# Editing a minibinder against a DUF7344 domain

A histidine sits on a helix among leucine, isoleucine and proline side chains, with acidic residues around the edge of the patch. This site belongs to the target, a DUF7344 domain-containing protein from Haladaptatus sp. W1.

Target sequence: MVHLLQHEHHRAIISYFDQKTTDSAVFDDLVEYIVSSDLKRGAKSAERREQVTIELLHSHLPRLADADVLEYDPRSETVRYWGNS

Starting binder, 79 residues: PPSLEEVKEKIEEIIEKIVEEYKKNRPNDDESYTKLFLEMLSRGYSIIENLPDEEKGSLFKYIIRLVARYYWGIRAERQ

Predicted complex (target, then binder):
């Protein structure tokens, strides 16, 4: 994996924190941000939210956490971003 | 139909068994972590698959929350 930016959802997560100038977000806010960015689908469908939720929890967040880009706390359901503000 | 609490208890029980079996065998690769996550999720969903659609939404969230807690806890142990 040469660049974490190859994946659309990795780009969306990084963009979310870059735009907001904040270090933390509630997990569900990230899900809604990604779902809203997908103009090709009926935004906010329950199936799309479920798919994005699953992909974030088992693939995208772990890969970004392993790269020290962010941390996720499953108890508080909070993502903390280590990028610049 | 079973109560919400009975369904949640059943979900917790099967996921805990999966976690305990994983810990006994302790695979040492990232593919096994992905398989663990998907197995917990699949087994949790099978418990609720016959429930009415309007009940599944909140139970889906419950299952994902619980699975993520175990999954991220196990990942934190791997160093």
């Amino acid at each position: 994996m040469v660049h974490l930016l190859q994946h659309e959802h990795h780009r969306a997560i990084i963009s979310y924190f870059d735009q907001k100038t904040t270090d933390s977000a509630v997990f569900d806010d990230l899900v809604e941000y990604i779902v809203s960015s997908d103009l090709k689908r009926g935004a906010k469908s329950a199936e799309r939210r479920e798919q994005v939720t699953i992909e974030l929890l088992h693939s995208h967040l772990p890969r970004l956490a392993d790269a020290d880009v962010l941390e996720y706390d499953p108890r508080s359901e909070t993502v903390r971003y280590w990028g610049n503000s | 139909p079973p109560s919400l609490e009975e369904v949640k208890e059943k979900i917790e029980e099967i996921i805990e068994k999966i976690v305990e079996e994983y810990k006994k065998n302790r695979p040492n690769d990232d593919e096994s972590y992905t398989k663990l996550f998907l197995e917990m999720l699949s087994r949790g969903y099978s418990i609720i698959e016959n429930l009415p659609d309007e009940e599944k939404g909140s139970l889906f969230k419950y299952i994902i929350r619980l699975v993520a807690r175990y999954y991220w806890g196990i990942r934190a142990e791997r160093q």

The histidine is the target's H58, and the binder faces it with its second and third helices. All structures here are computed, and each outcome is a prediction from the modeled interface, not a measurement. Every trial edits the best design so far and is compared with it.

## L38Y

What does a tyrosine do in place of this helix 2 leucine? The design is predicted to bind more tightly, and the edit is kept. L38 has no steady contact, whereas Y38 lies against the target's I54 and H58, probably because its ring reaches farther. The binder's T34 also gains a hydrogen bond to that histidine.

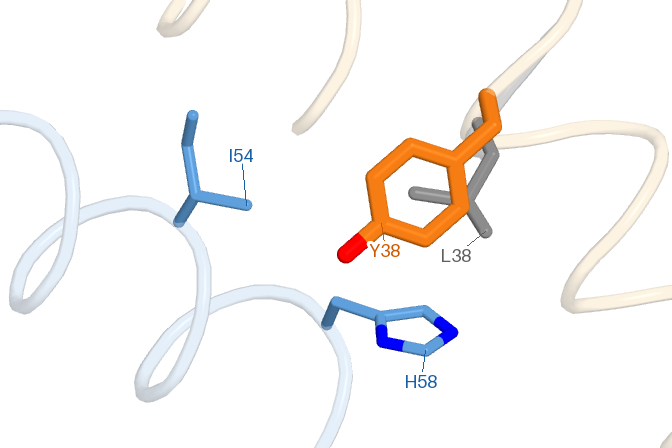
L38Y beside the target's I54 and H58, with the old side chain gray, the new one orange and target residues blue. In every panel, a dashed line is a polar contact in that particular model; the description keeps to bonds found in a majority of the models.

## R69N

How does asparagine compare with arginine here on helix 3? Predicted affinity falls. R69 rests against the target's R75 despite their like charges, while N69 only grazes the target's P74 and R75. The lost packing may outweigh any relief from repulsion.

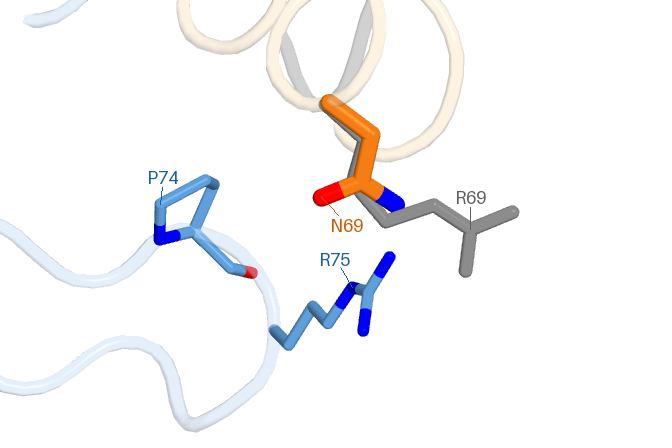
R69N near the target's P74 and R75.

## F37I

Can isoleucine stand in for phenylalanine on helix 2? The variant is expected to be a much weaker binder. F37 covers the target's I54 and H58, and with I37 the model finds no reliable pose. A flat ring seems to fit here in a way that a branched chain cannot.

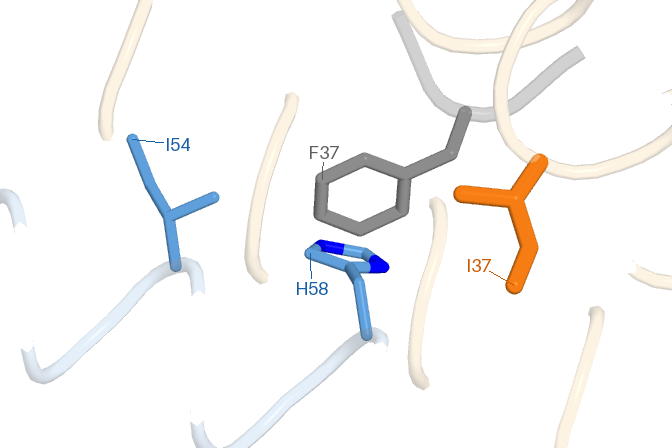
F37I beside the target's I54 and H58.

## R69M

What about methionine at position 69? It underperforms in silico. M69 meets the target's P74 but gives up the target's R75, and the binder's I64 leaves the target's E50 and I54. Both replacements also cost the binder's R65 its contact with the target's F27, so R69 may help seat helix 3.

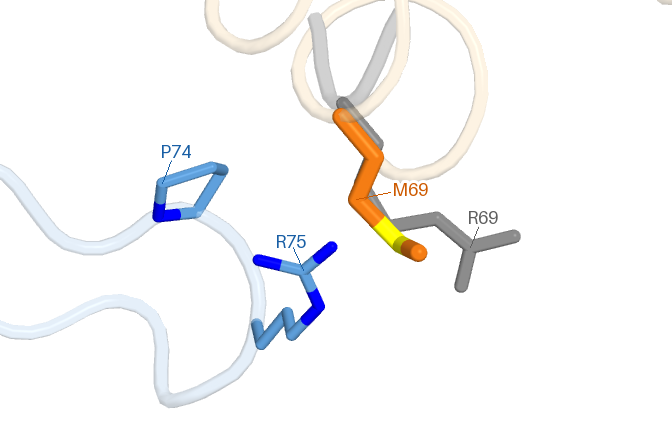
R69M near the target's P74 and R75.

## L41F/F60Y

What follows from enlarging a side chain on each contacting helix? Predicted affinity drops sharply, and the pose becomes uncertain. Beforehand, L41 sits against the target's I54 and F60 just brushes the target's E50. Crowding is plausible, but neither edit can be singled out.

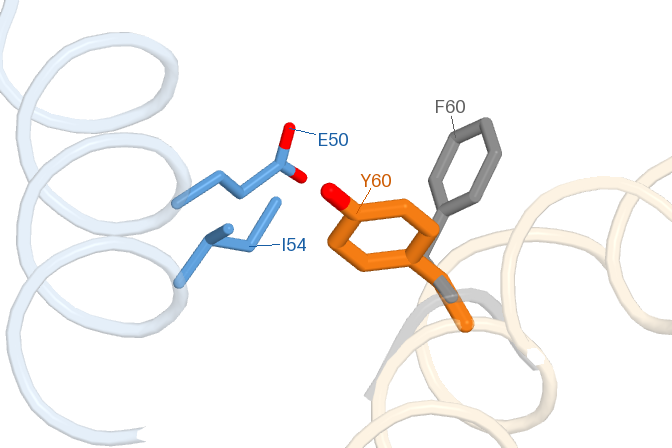
F60Y near the target's E50 and I54.

## G73E

How does the design fare with glutamate replacing a helix 3 glycine? It outperforms in silico, and E73 is carried forward. Glycine makes no lasting contact, but glutamate forms a salt bridge with the target's R75. That charge pairing likely helps, as may glutamate's greater preference for helices.

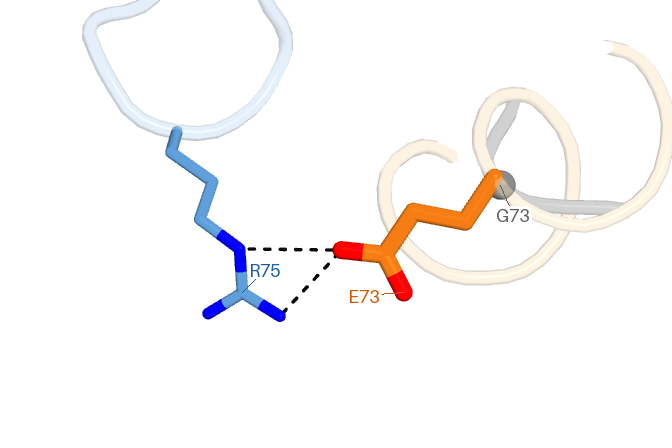
G73E beside the target's R75.

## F37L/L41I

Does helix 2 accept this pair of hydrophobic swaps? The variant is predicted to bind far more weakly and has no dependable pose. Both original residues touch the target's I54, and F37 also meets its H58. Losing the ring may be enough, as with F37I, though L41I could contribute.

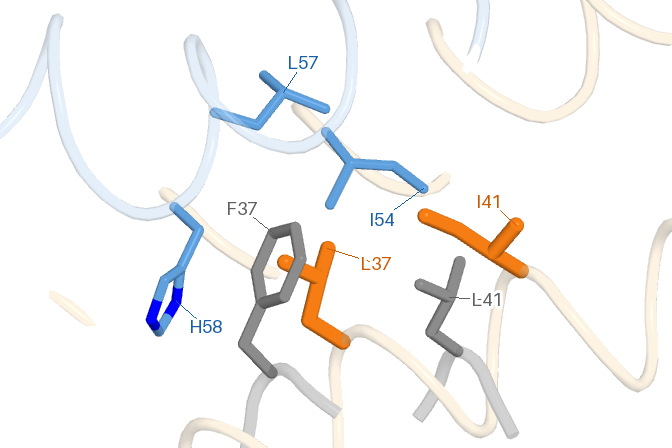
F37L/L41I near the target's I54, L57 and H58.

## I14A/F60R

What comes of an alanine on helix 1 and an arginine on helix 3? A stronger binder is expected, and both edits stay. R60 turns a glancing contact with the target's E50 into a salt bridge, while position 14 stays off the interface. The bridge is a plausible cause, though not isolated. The gain comes even as the binder's T34 and K61 release the target's H58 and D28, respectively.

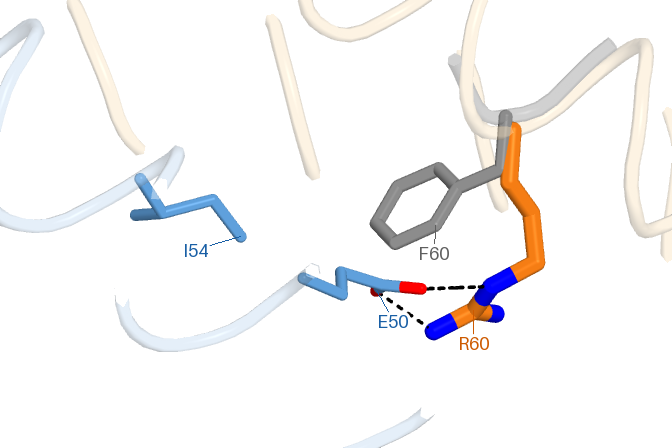
F60R near the target's E50 and I54.

## W72Y/R75K

Are two conservative swaps on helix 3 interchangeable with the originals? Predicted affinity declines. The new tyrosine keeps tryptophan's hydrogen bond to the backbone of the target's L57 but no longer reaches the target's L61 and A65. K75 loses the salt bridge to the target's D66, and the binder's E73 loses its own to the target's R75. Any of these losses could matter.

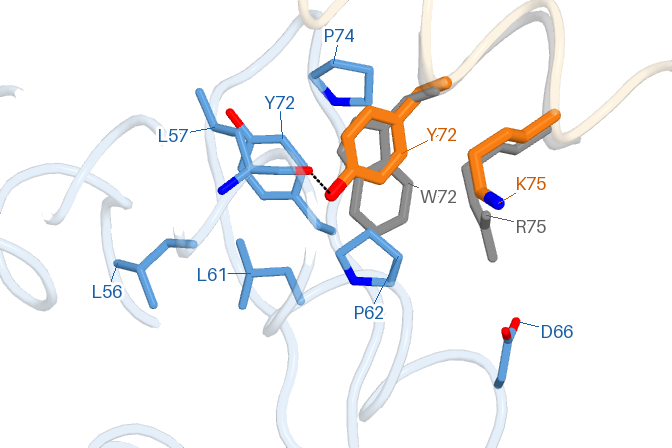
W72Y/R75K among the target's L57, L61, P62, D66, Y72 and P74.

## Y71L/R75M

What if two polar side chains on helix 3 become hydrophobic? Predicted affinity holds about level, so the edits are not adopted. L71 still leans on the target's H58, without tyrosine's hydrogen bond to its backbone. M75 trades the bridge to the target's D66 for packing on its P62, which may compensate.

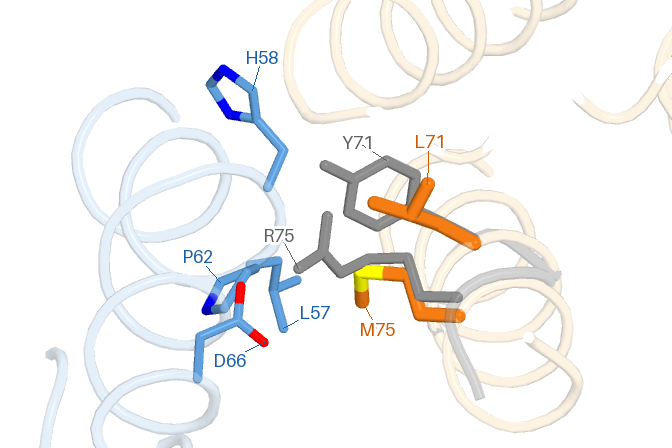
Y71L/R75M near the target's L57, H58, P62 and D66.

## F37L/R60Y

How does leucine at 37 do alongside tyrosine at 60? The pair underperforms badly in silico, leaving no trustworthy pose. It removes both the ring on the target's I54 and H58 and the charge paired with its E50, so the cost cannot be divided between them.

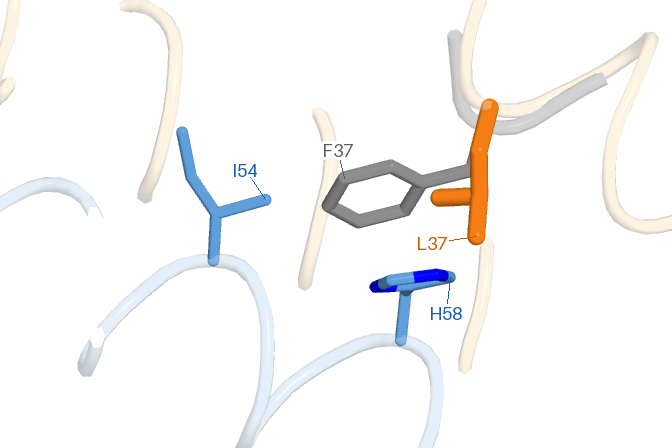
F37L near the target's I54 and H58, with the variant laid onto the earlier design's pose.

## R78L

Does swapping arginine for leucine near the binder's C-terminus matter? Predicted binding is essentially unchanged, and R78 stays. Although it pairs with the target's D66 in the starting design, by now it has no steady contact, and leucine makes none either.

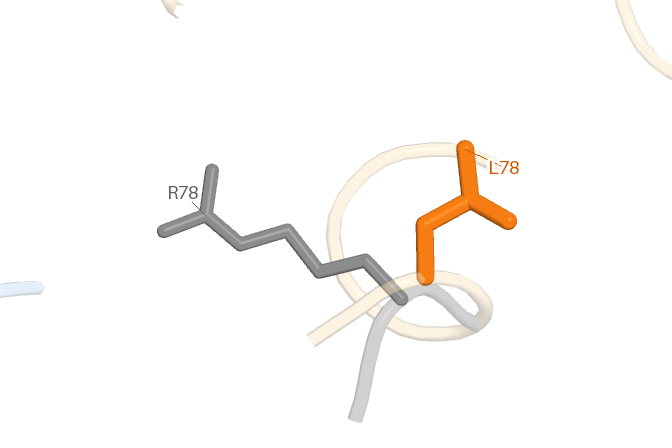
R78L, with no target residue close enough to draw.

## I64S/Y71R

What happens with a serine and an arginine on helix 3? The design is expected to be a far weaker binder, with no settled pose. I64 had packed against the target's E50 and I54, and Y71 against its H58. Serine may leave a gap and arginine may suit the histidine poorly, but these effects are not separated.

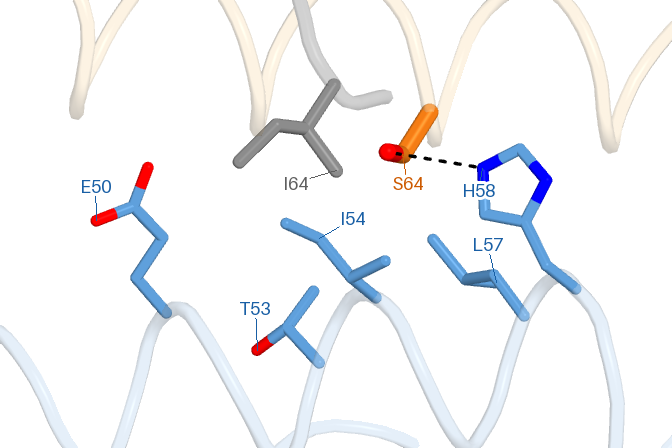
I64S near the target's E50, T53, I54, L57 and H58.

## F37Y/Y38Q

How do these neighboring helix 2 edits fare together? The variant is predicted to bind more weakly. Y37 preserves the packing on the target's I54 and H58, while Q38 loses touch with both. That points toward position 38, although the added hydroxyl at 37 may carry a cost too.

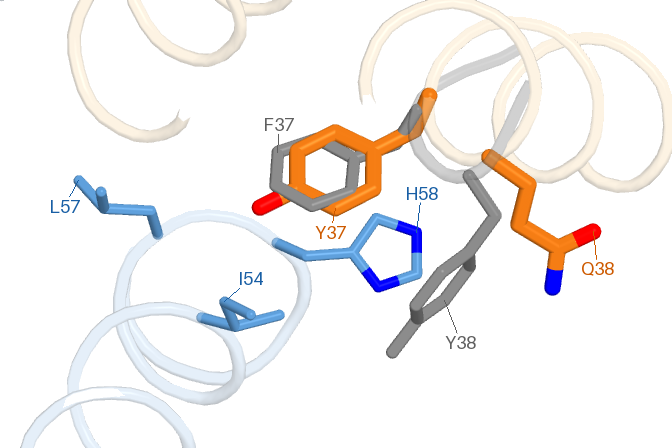
F37Y/Y38Q near the target's I54, L57 and H58.

## Y33L/R65F

What do a leucine on helix 2 and a phenylalanine on helix 3 bring? Predicted affinity rises, and both are retained. Position 33 has no steady contact either way. F65 gives up arginine's salt bridges to the target's D28 and E77, keeps its packing on F27 and E77, and adds T53 and L57. Meanwhile, the binder's K61 regains the target's D28, and T34 regains H58. Covering nonpolar surface probably helps, though Y33L may share the credit.

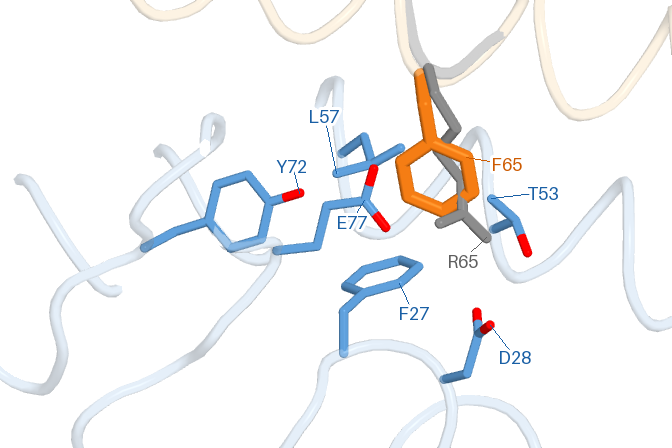
R65F among the target's F27, D28, T53, L57, Y72 and E77.

## F37N/F65L

Can asparagine and leucine replace these phenylalanines? Predicted affinity falls steeply. N37 hydrogen-bonds to the target's H58 but leaves its I54, and the binder's T34 and Y38 slip off the histidine. L65 loses the target's F27 and T53 and only skims L57 and E77. Both smaller side chains appear to underfill their sites.

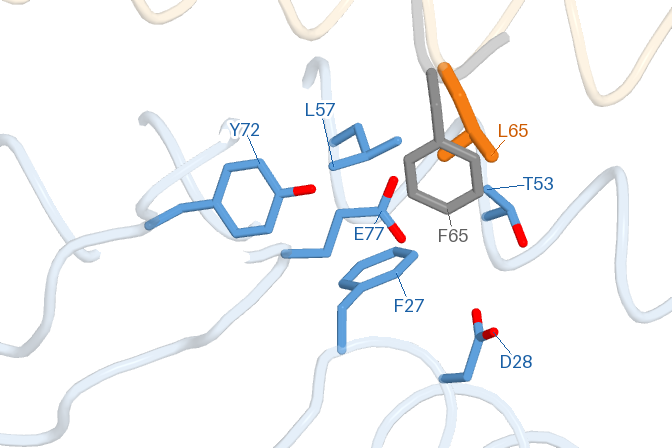
F65L among the target's F27, D28, T53, L57, Y72 and E77.

## Y22F

What does removing a hydroxyl on helix 1 do? The design performs about the same in silico, and Y22 remains. Neither ring makes steady contact with the target, which fits the lack of effect.

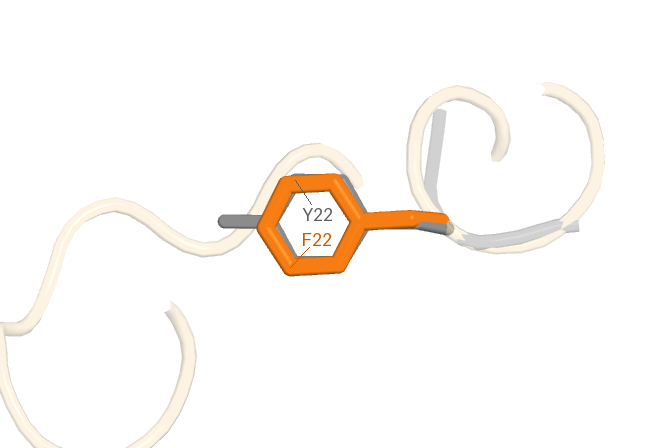
Y22F, with no target residue close enough to draw.

## T34S/F65Y

And dropping a methyl at 34 while adding a hydroxyl at 65? Binding is predicted to be about as tight, so neither edit is taken up. S34 keeps threonine's hydrogen bond and packing with the target's H58. Y65 loses the target's T53 but hydrogen-bonds to its D28, perhaps an even trade.

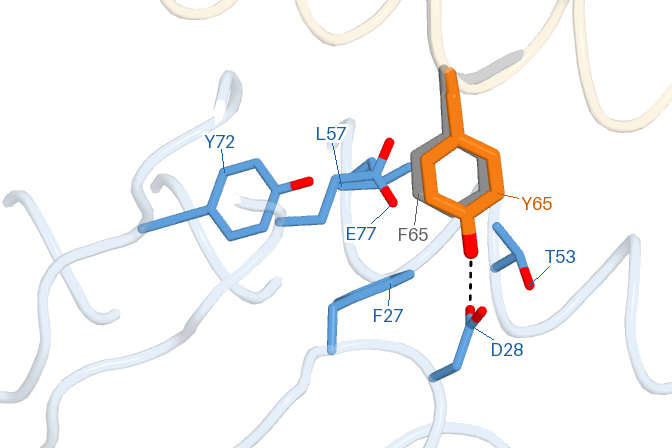
F65Y among the target's F27, D28, T53, L57, Y72 and E77.

## What the predictions favor

The best design overall carries I14A/Y33L/L38Y/F60R/R65F/G73E. It has a confidently modeled interface and is predicted to bind far more tightly than the start.

Final sequence: PPSLEEVKEKIEEAIEKIVEEYKKNRPNDDESLTKLFYEMLSRGYSIIENLPDEEKGSLRKYIIFLVARYYWEIRAERQ

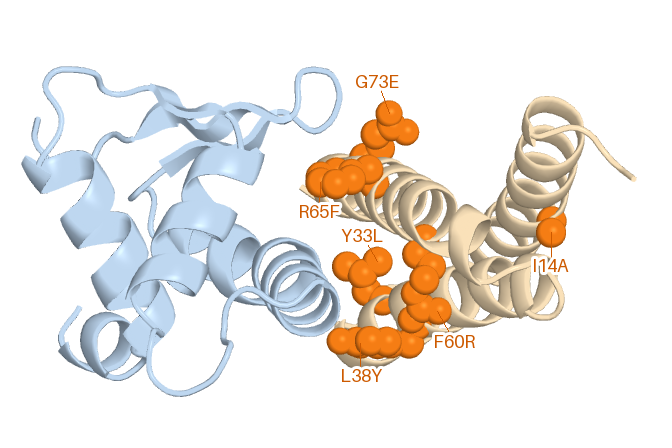
The final complex, with the target pale blue, the binder pale orange and side chains that differ from the start as orange spheres.

The predictions favor aromatic rings at binder positions 37 and 38 over the target's I54 and H58, supported by hydrophobic L41 and I64 and a small hydroxyl side chain at 34. They also favor phenylalanine or tyrosine at 65 against the target's F27 and L57, and keeping W72, which spans the target's L61, P62, A65, Y72 and P74.

At the rim, the favored design pairs the binder's R60, K61 and R75 with the target's E50, D28 and D66, and keeps R69. Glutamate at 73 is favored too, although its bridge to the target's R75 does not persist in the final model. Positions 22 and 78 tolerate the swaps tried, as do 71 and 75 when changed together to leucine and methionine.

Above all, the predictions argue against losing the ring at 37, since every variant without it fares far worse. They also discourage shortening R69 and, on the weaker evidence of paired edits, altering L41 or shrinking the side chains at 38, 64 and 72 or the ring at 65.